# Substitutions in a nanobody directed at translationally controlled tumor protein 2

The target, translationally controlled tumor protein 2: MLVYQDILTGDELLSDSFPYKEIENGMLWEVEGKNPSGEEGGEDEGVDDQAVKVVDIIDTFRLQEQPSFDKKQFVMFMKRYIKQLSPKLDSENQELFKKHIESATKFLMSKLKDFQFFVGESMEGEEGSLVFAYYREGATDPTFLYLAYGLKEIKC

The starting nanobody (VHH): QVQLVESGGGLVQAGGSLRLSCAASGSTSSIKIMGWYRQAPGKQRELVAAIHSDGSTLYADSVKGRFTISRGNAKNTVYLQMNSLSVEDTAVYYCAAADTGYLFLAQHEEAYSYWGQGTQVTVSS

The predicted pose of the binder on its target:
Amino acid sequence: MLVYQDILTGDELLSDSFPYKEIENGMLWEVEGKNPSGEEGGEDEGVDDQAVKVVDIIDTFRLQEQPSFDKKQFVMFMKRYIKQLSPKLDSENQELFKKHIESATKFLMSKLKDFQFFVGESMEGEEGSLVFAYYREGATDPTFLYLAYGLKEIKC
Amino acid sequence: QVQLVESGGGLVQAGGSLRLSCAASGSTSSIKIMGWYRQAPGKQRELVAAIHSDGSTLYADSVKGRFTISRGNAKNTVYLQMNSLSVEDTAVYYCAAADTGYLFLAQHEEAYSYWGQGTQVTVSS
């Protein structure tokens, strides 16, 4: 079993139980989440609110939702994140990161209004990565986006 | 801890030229990008030009071919050579500095940590 940790905080953000697709030249991982009611027949509308039902990825990795980021906040996050992350990458990955991160940043900025924002369990959002979620048109399950170069693979 | 001082603003006739200067002082070793922004009356502040310490540059489309950003020999000074000026170039011009190493972030004013007080450029017809 492979776990993907935030290089900056050590938080576990994903595992190989959730297959990913690379986009933006490998800068982003795209992962499909699942709402609790998406696979079950029948609705359980009387469920106690204290027994919170959440998207599988959020529940599994105890992701902590943050207030929405506007353009200013997102630029400040990306500036800090890139500055902190770049020196932790090996030389090959630093070059790929430098080459491709602009396109990935533009892609994320185009969707800012559509995102829910998460940080890892430690809630070190100013120290580590954001995780983004949005719904495709017509979808009942969210799509998650990860900043792939900030993830470290750990064999468990 | 970085101070930016602009100079070179003033009144110029359309078709004329003007050269702005910006000197950075203080703890400047972390500064990788310096740039110029401008704000015309009733408009949002907009990027004019930015230059990275490696010499790479970024220009707004509205000034390409007419304006040139450059670094001085003192390395903490940047210049904006403005040629073929028109009344639409009338604005307050601000020098700004950023510690990001990525020029694409410098097109967003939110990436800049230090700002000058601005210098007025007025182009008369």

The site is a helical surface where target lysines K71, K72, K79, K83 and K98 lie among nonpolar residues such as V75, I82 and I101. The starting binder meets it through CDR3. Residues are numbered sequentially along each chain, not by an antibody scheme, and all substitutions are in the binder. Every structure and binding outcome here is a computational prediction, not a measurement.

1. The first candidate, E110R, replaces a glutamate that rests against target K72. With this substitution, the binder is predicted to hold the target far less firmly. No reliable pose emerges, but a positive charge beside a lysine is plausibly repelled. The starting design remains the running best.

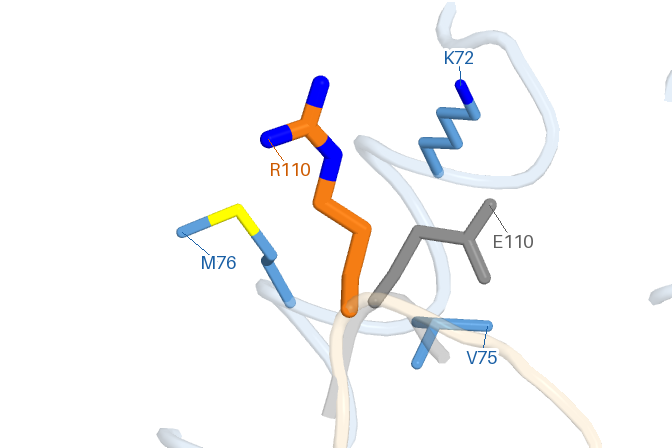
E110R near target K72, V75 and M76, with the old side chain gray, the new one orange and target residues blue. These views use one predicted model apiece and draw its polar contacts as dashes; the discussion ignores those that don't recur across predictions.

2. S113D replaces a serine that hydrogen-bonds to target K79. In the model, it appears to boost binding. The aspartate forms a salt bridge with the same lysine, which probably outweighs the loss of contact between binder H108 and target K71. S113D is carried forward.

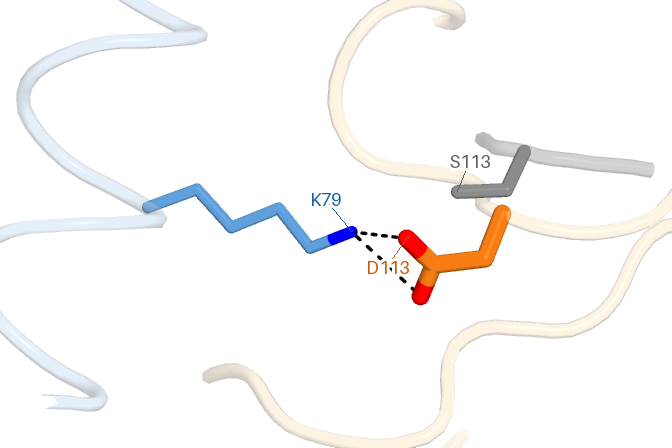
S113D beside target K79.

3. T100E changes a threonine that only grazes target K79. If the binder acquires it, the complex is expected to be about as stable as before. The glutamate lies against target K83 and binder H108 regains target K71, but binder D99 loses its salt bridge to target K83. These effects may cancel, and the running best stands.

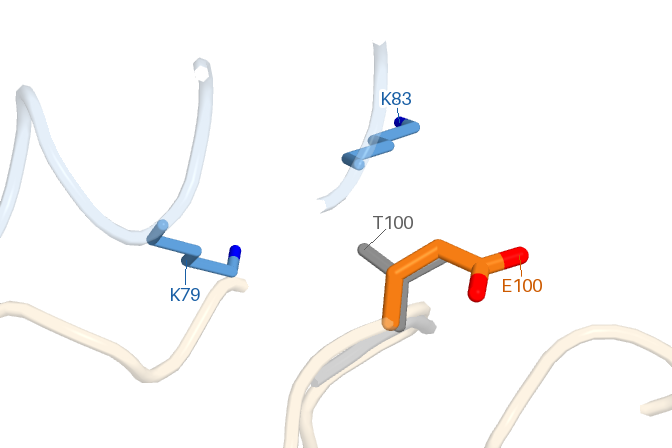
T100E with target K79 and K83.

4. Here E110L is examined, at a glutamate that touches target K72 and V75 in the running best. Predicted binding is greatly diminished, and the binder cannot be placed with confidence. Since neutral leucine also fares badly, the negative charge itself seems to matter. Binder E110 is retained.

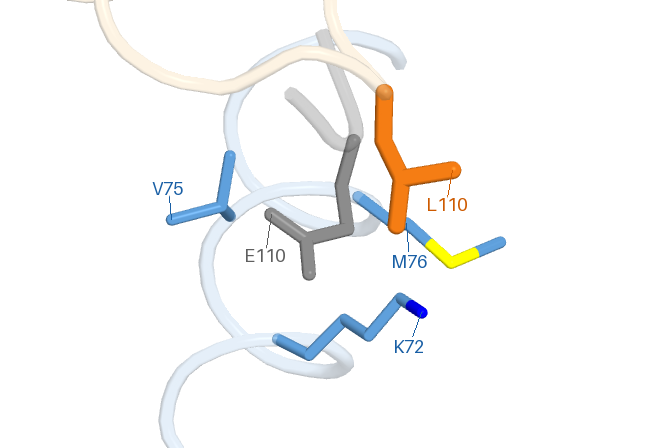
E110L with target K72, V75 and M76.

5. H108Y replaces a histidine lying against target V75 and M109. The variant's predicted affinity increases greatly. Tyrosine keeps both contacts and reaches target K71, while binder Q107 gains a hydrogen bond to target E102. The larger ring likely covers this nonpolar patch more fully. H108Y joins S113D in the running best.

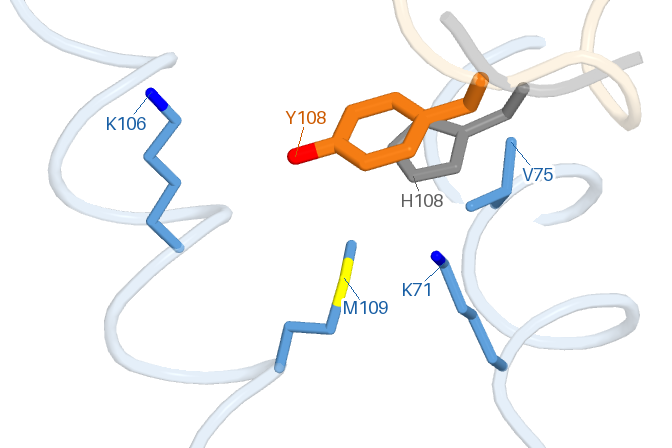
H108Y among target K71, V75, K106 and M109.

6. This candidate combines D54T in CDR2 with D99S in CDR3. Binder D54 forms a salt bridge with target K98, as binder D99 does with target K79 and K83. With both substitutions, the modelled binder holds the target far less firmly, and neither is kept. Neither new residue makes a lasting contact. Lost charge pairing is the likely cause, though each position's share is unknown.

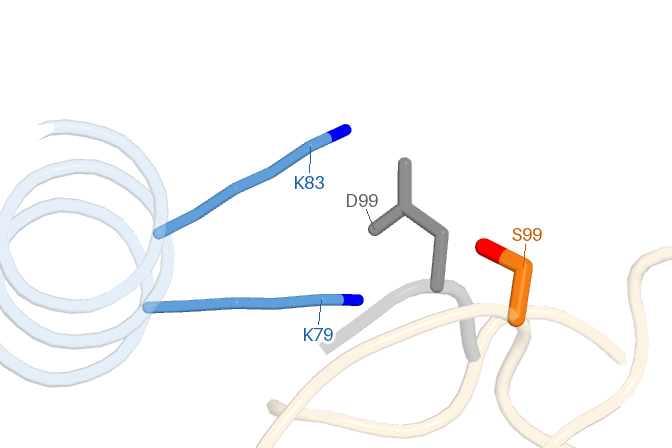
D99S with target K79 and K83.

7. Y108Q replaces the tyrosine spanning target K71, V75 and M109. In the prediction, it appears to compromise binding severely. Glutamine keeps only target V75, and binder F104, Q107 and E110 lose contact with target I82, E102 and V75, respectively. The ring, which is retained, may therefore also steady the surrounding loop.

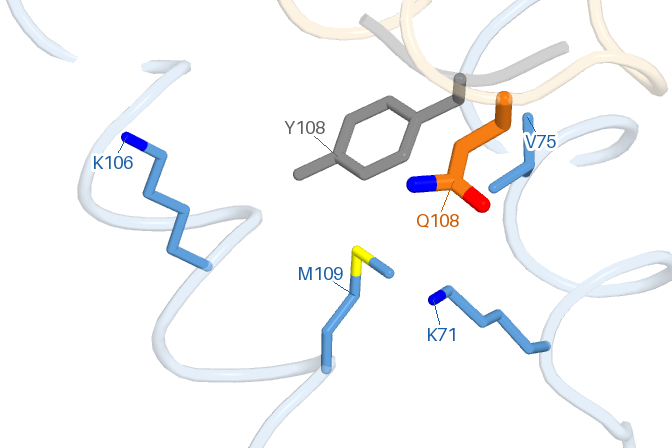
Y108Q among target K71, V75, K106 and M109.

8. F104Q and E110Y come together. Binder F104 sits against target I82, I101, E102 and T105, and binder E110 against target K72 and V75. If the binder acquires both, the complex is expected to be far less stable, so the running best stands. No dependable pose is available. Losing the nonpolar ring, the charge or both could be responsible.

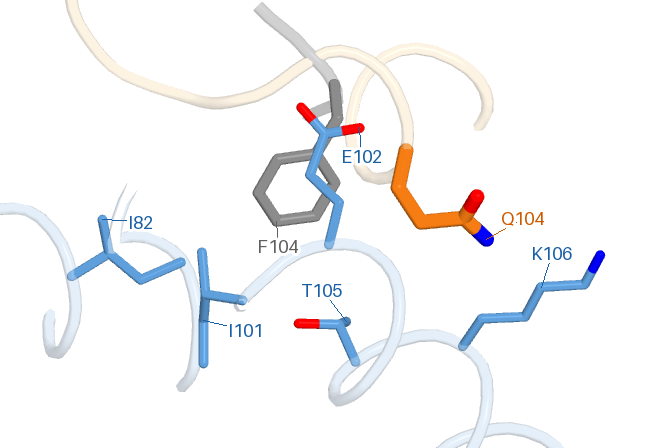
F104Q among target I82, I101, E102, T105 and K106.

9. Here Y108W is examined, again at the tyrosine touching target K71, V75 and M109. Computed binding is essentially unaffected. Tryptophan preserves these contacts and adds target T105 and K106 without evident benefit, suggesting that tyrosine already covers the useful surface. Tyrosine stays.

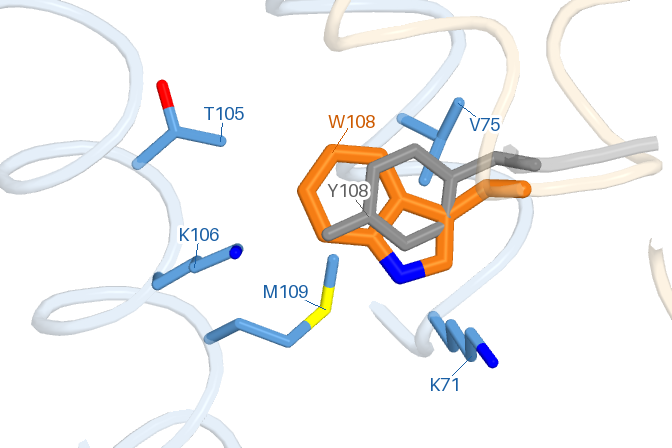
Y108W among target K71, V75, T105, K106 and M109.

10. D54G and E110Q change the aspartate paired with target K98 and the glutamate against target K72 and V75. The variant's predicted affinity decreases sharply, and it is set aside. Glycine makes no stable contact, glutamine keeps only target K72, and binder Y102 loses target F97. Removing negative charge near lysines probably hurts, although neither substitution is tested alone.

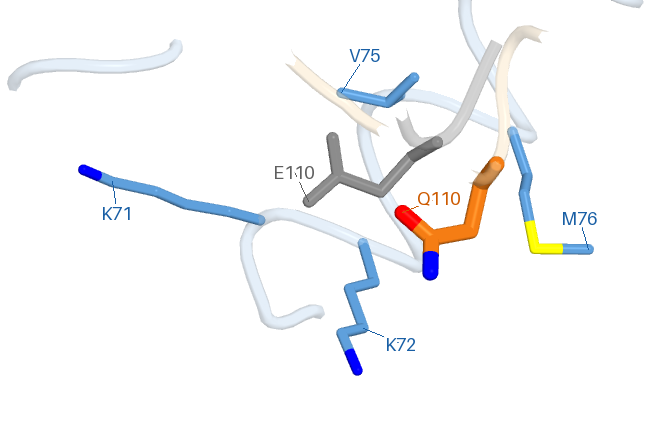
E110Q with target K71, K72, V75 and M76.

11. D99I and Y108D replace the aspartate bridging target K79 and K83 and the tyrosine on target K71, V75 and M109. With these, the binder is predicted to hold the target much less firmly, and both are dropped. Its placement is uncertain, so the loss of salt bridges and aromatic packing is only a plausible explanation.

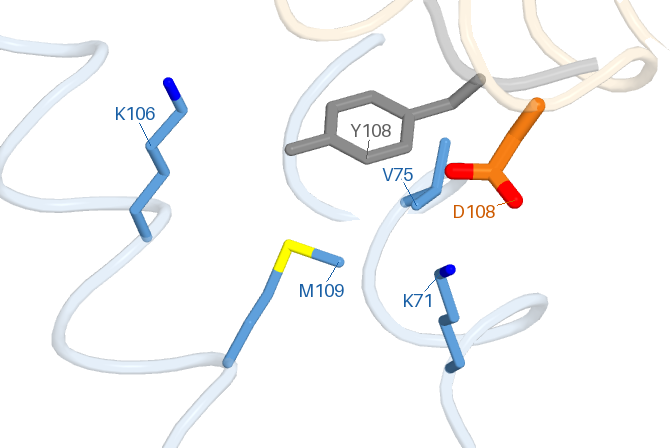
Y108D among target K71, V75, K106 and M109.

12. Y102F is paired with D113R. Binder Y102 touches target I82, F97, K98 and I101 and hydrogen-bonds to target S86, while binder D113 pairs with target K79. As modelled, the combination appears to compromise binding severely and is not kept. Phenylalanine loses target S86 and F97, arginine finds no consistent partner, and binder D99 loses its bridge to target K83. Charge reversal is a likely contributor, but its effect cannot be separated from that of the missing hydroxyl.

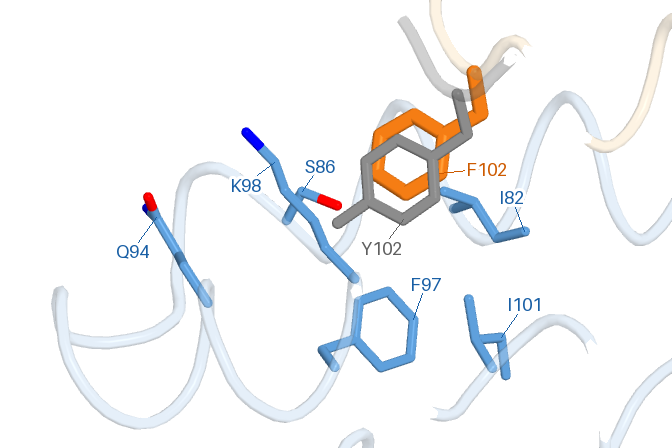
Y102F among target I82, S86, Q94, F97, K98 and I101.

13. G101D and Q107L change a glycine with no persistent target contact and a glutamine hydrogen-bonded to target E102. If the binder acquires both, the complex is expected to remain about as stable. The aspartate forms a salt bridge with target K98, leucine merely brushes target E102 and K106, and binder D99 loses its bridge to target K79. Gains and losses may balance, and the running best is unchanged.

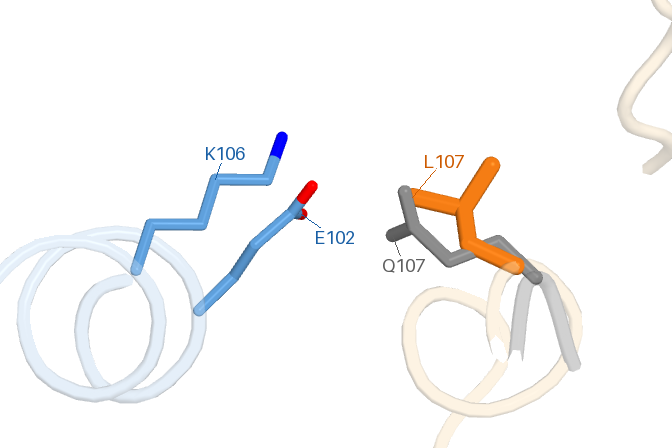
Q107L beside target E102 and K106.

14. Here Y108D is examined alone, replacing the ring on target K71, V75 and M109. Predicted binding is greatly diminished. Aspartate forms a salt bridge with target K71 and still touches target V75, but loses target M109. Binder Y102 also loses target S86 and F97, and binder F104 loses target I82. A charge pair apparently cannot replace aromatic packing here, and tyrosine is retained.

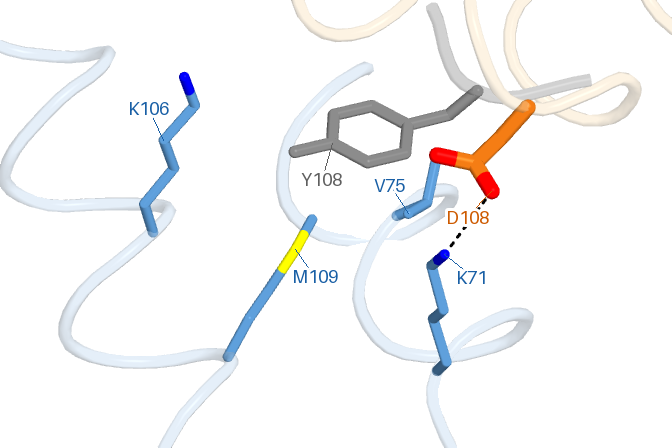
Y108D with target K71, V75, K106 and M109.

15. Y102H replaces the tyrosine that lies against target I82, F97, K98 and I101 and bonds to target S86. The variant's computed affinity is roughly maintained. The pose shifts, placing histidine against target I101, E102 and T105, with a hydrogen bond to the last. Binder F104 trades target I82 and I101 for target K106 and a backbone hydrogen bond to target E102. The new arrangement may compensate for the old, but it is not carried forward.

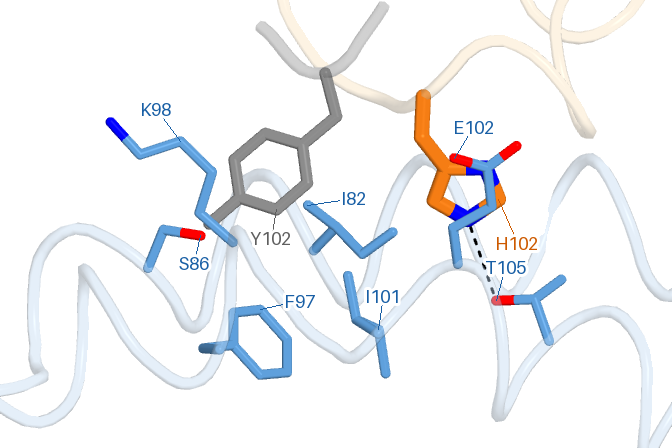
Y102H among target I82, S86, F97, K98, I101, E102 and T105.

16. F104K replaces the phenylalanine on target I82, I101, E102 and T105. With it, the binder is predicted to hold the target far less firmly. Lysine contacts only target E102, binder D99 loses its salt bridges, and binder Q107 loses its hydrogen bond. A charged, flexible chain probably suits the target isoleucines poorly, and phenylalanine stays.

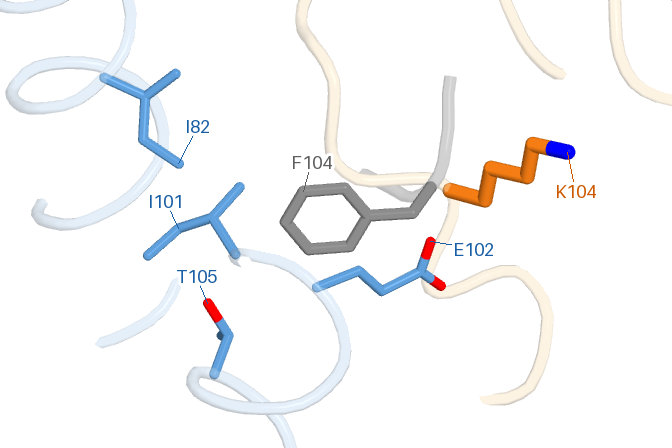
F104K among target I82, I101, E102 and T105.

17. A98L and G101D alter residues that lack any regular contact with the target. In the model, the pair appears to boost binding. Leucine rests against target K79 and aspartate lightly touches target K98, while binder D99 loses its salt bridge to target K79 and binder T100 its contact there. Packing along the lysine's hydrocarbon stem and added negative charge could each help, but neither substitution is isolated. Both enter the running best.

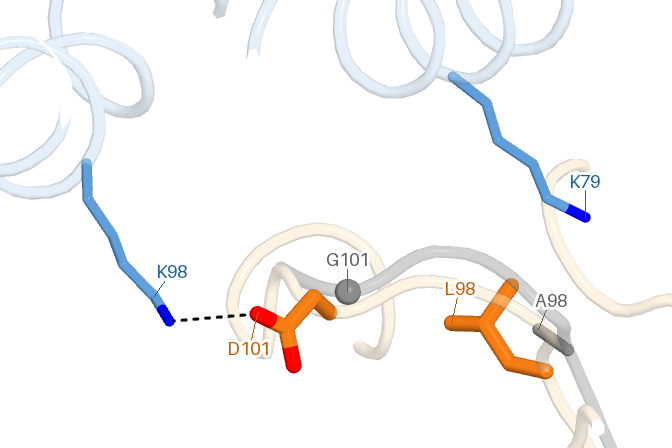
A98L and G101D with target K79 and K98.

The best design overall is candidate 17, which carries A98L, G101D, H108Y and S113D. It is predicted to bind far better than the starting design, and its interface is modelled with confidence.

Its sequence: QVQLVESGGGLVQAGGSLRLSCAASGSTSSIKIMGWYRQAPGKQRELVAAIHSDGSTLYADSVKGRFTISRGNAKNTVYLQMNSLSVEDTAVYYCAALDTDYLFLAQYEEAYDYWGQGTQVTVSS

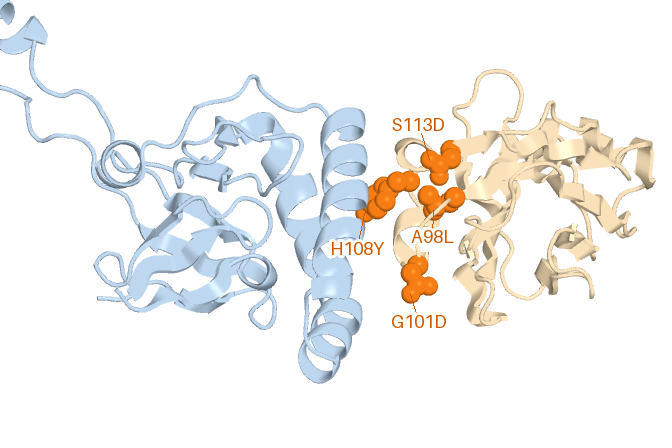
The final complex, with the target pale blue, the binder pale orange and the side chains that differ from the start as orange spheres.

The predictions favor a CDR3 that offers acidic side chains to the target's lysines and aromatic rings to its nonpolar patches. The preferred acids are binder E110 near target K71 and K72, binder D113 at target K79 and, on evidence from combined substitutions only, binder D99 at target K83 and binder D54 in CDR2. Binder position 108 favors tyrosine or tryptophan over target V75 and M109, and position 104 favors phenylalanine against target I82 and I101. Binder position 102 accepts tyrosine or, in a shifted pose, histidine, while binder L98 and D101 are favored as a pair. The predictions argue against arginine or leucine at binder position 110, lysine at 104, and glutamine or aspartate at 108, even where a new salt bridge results.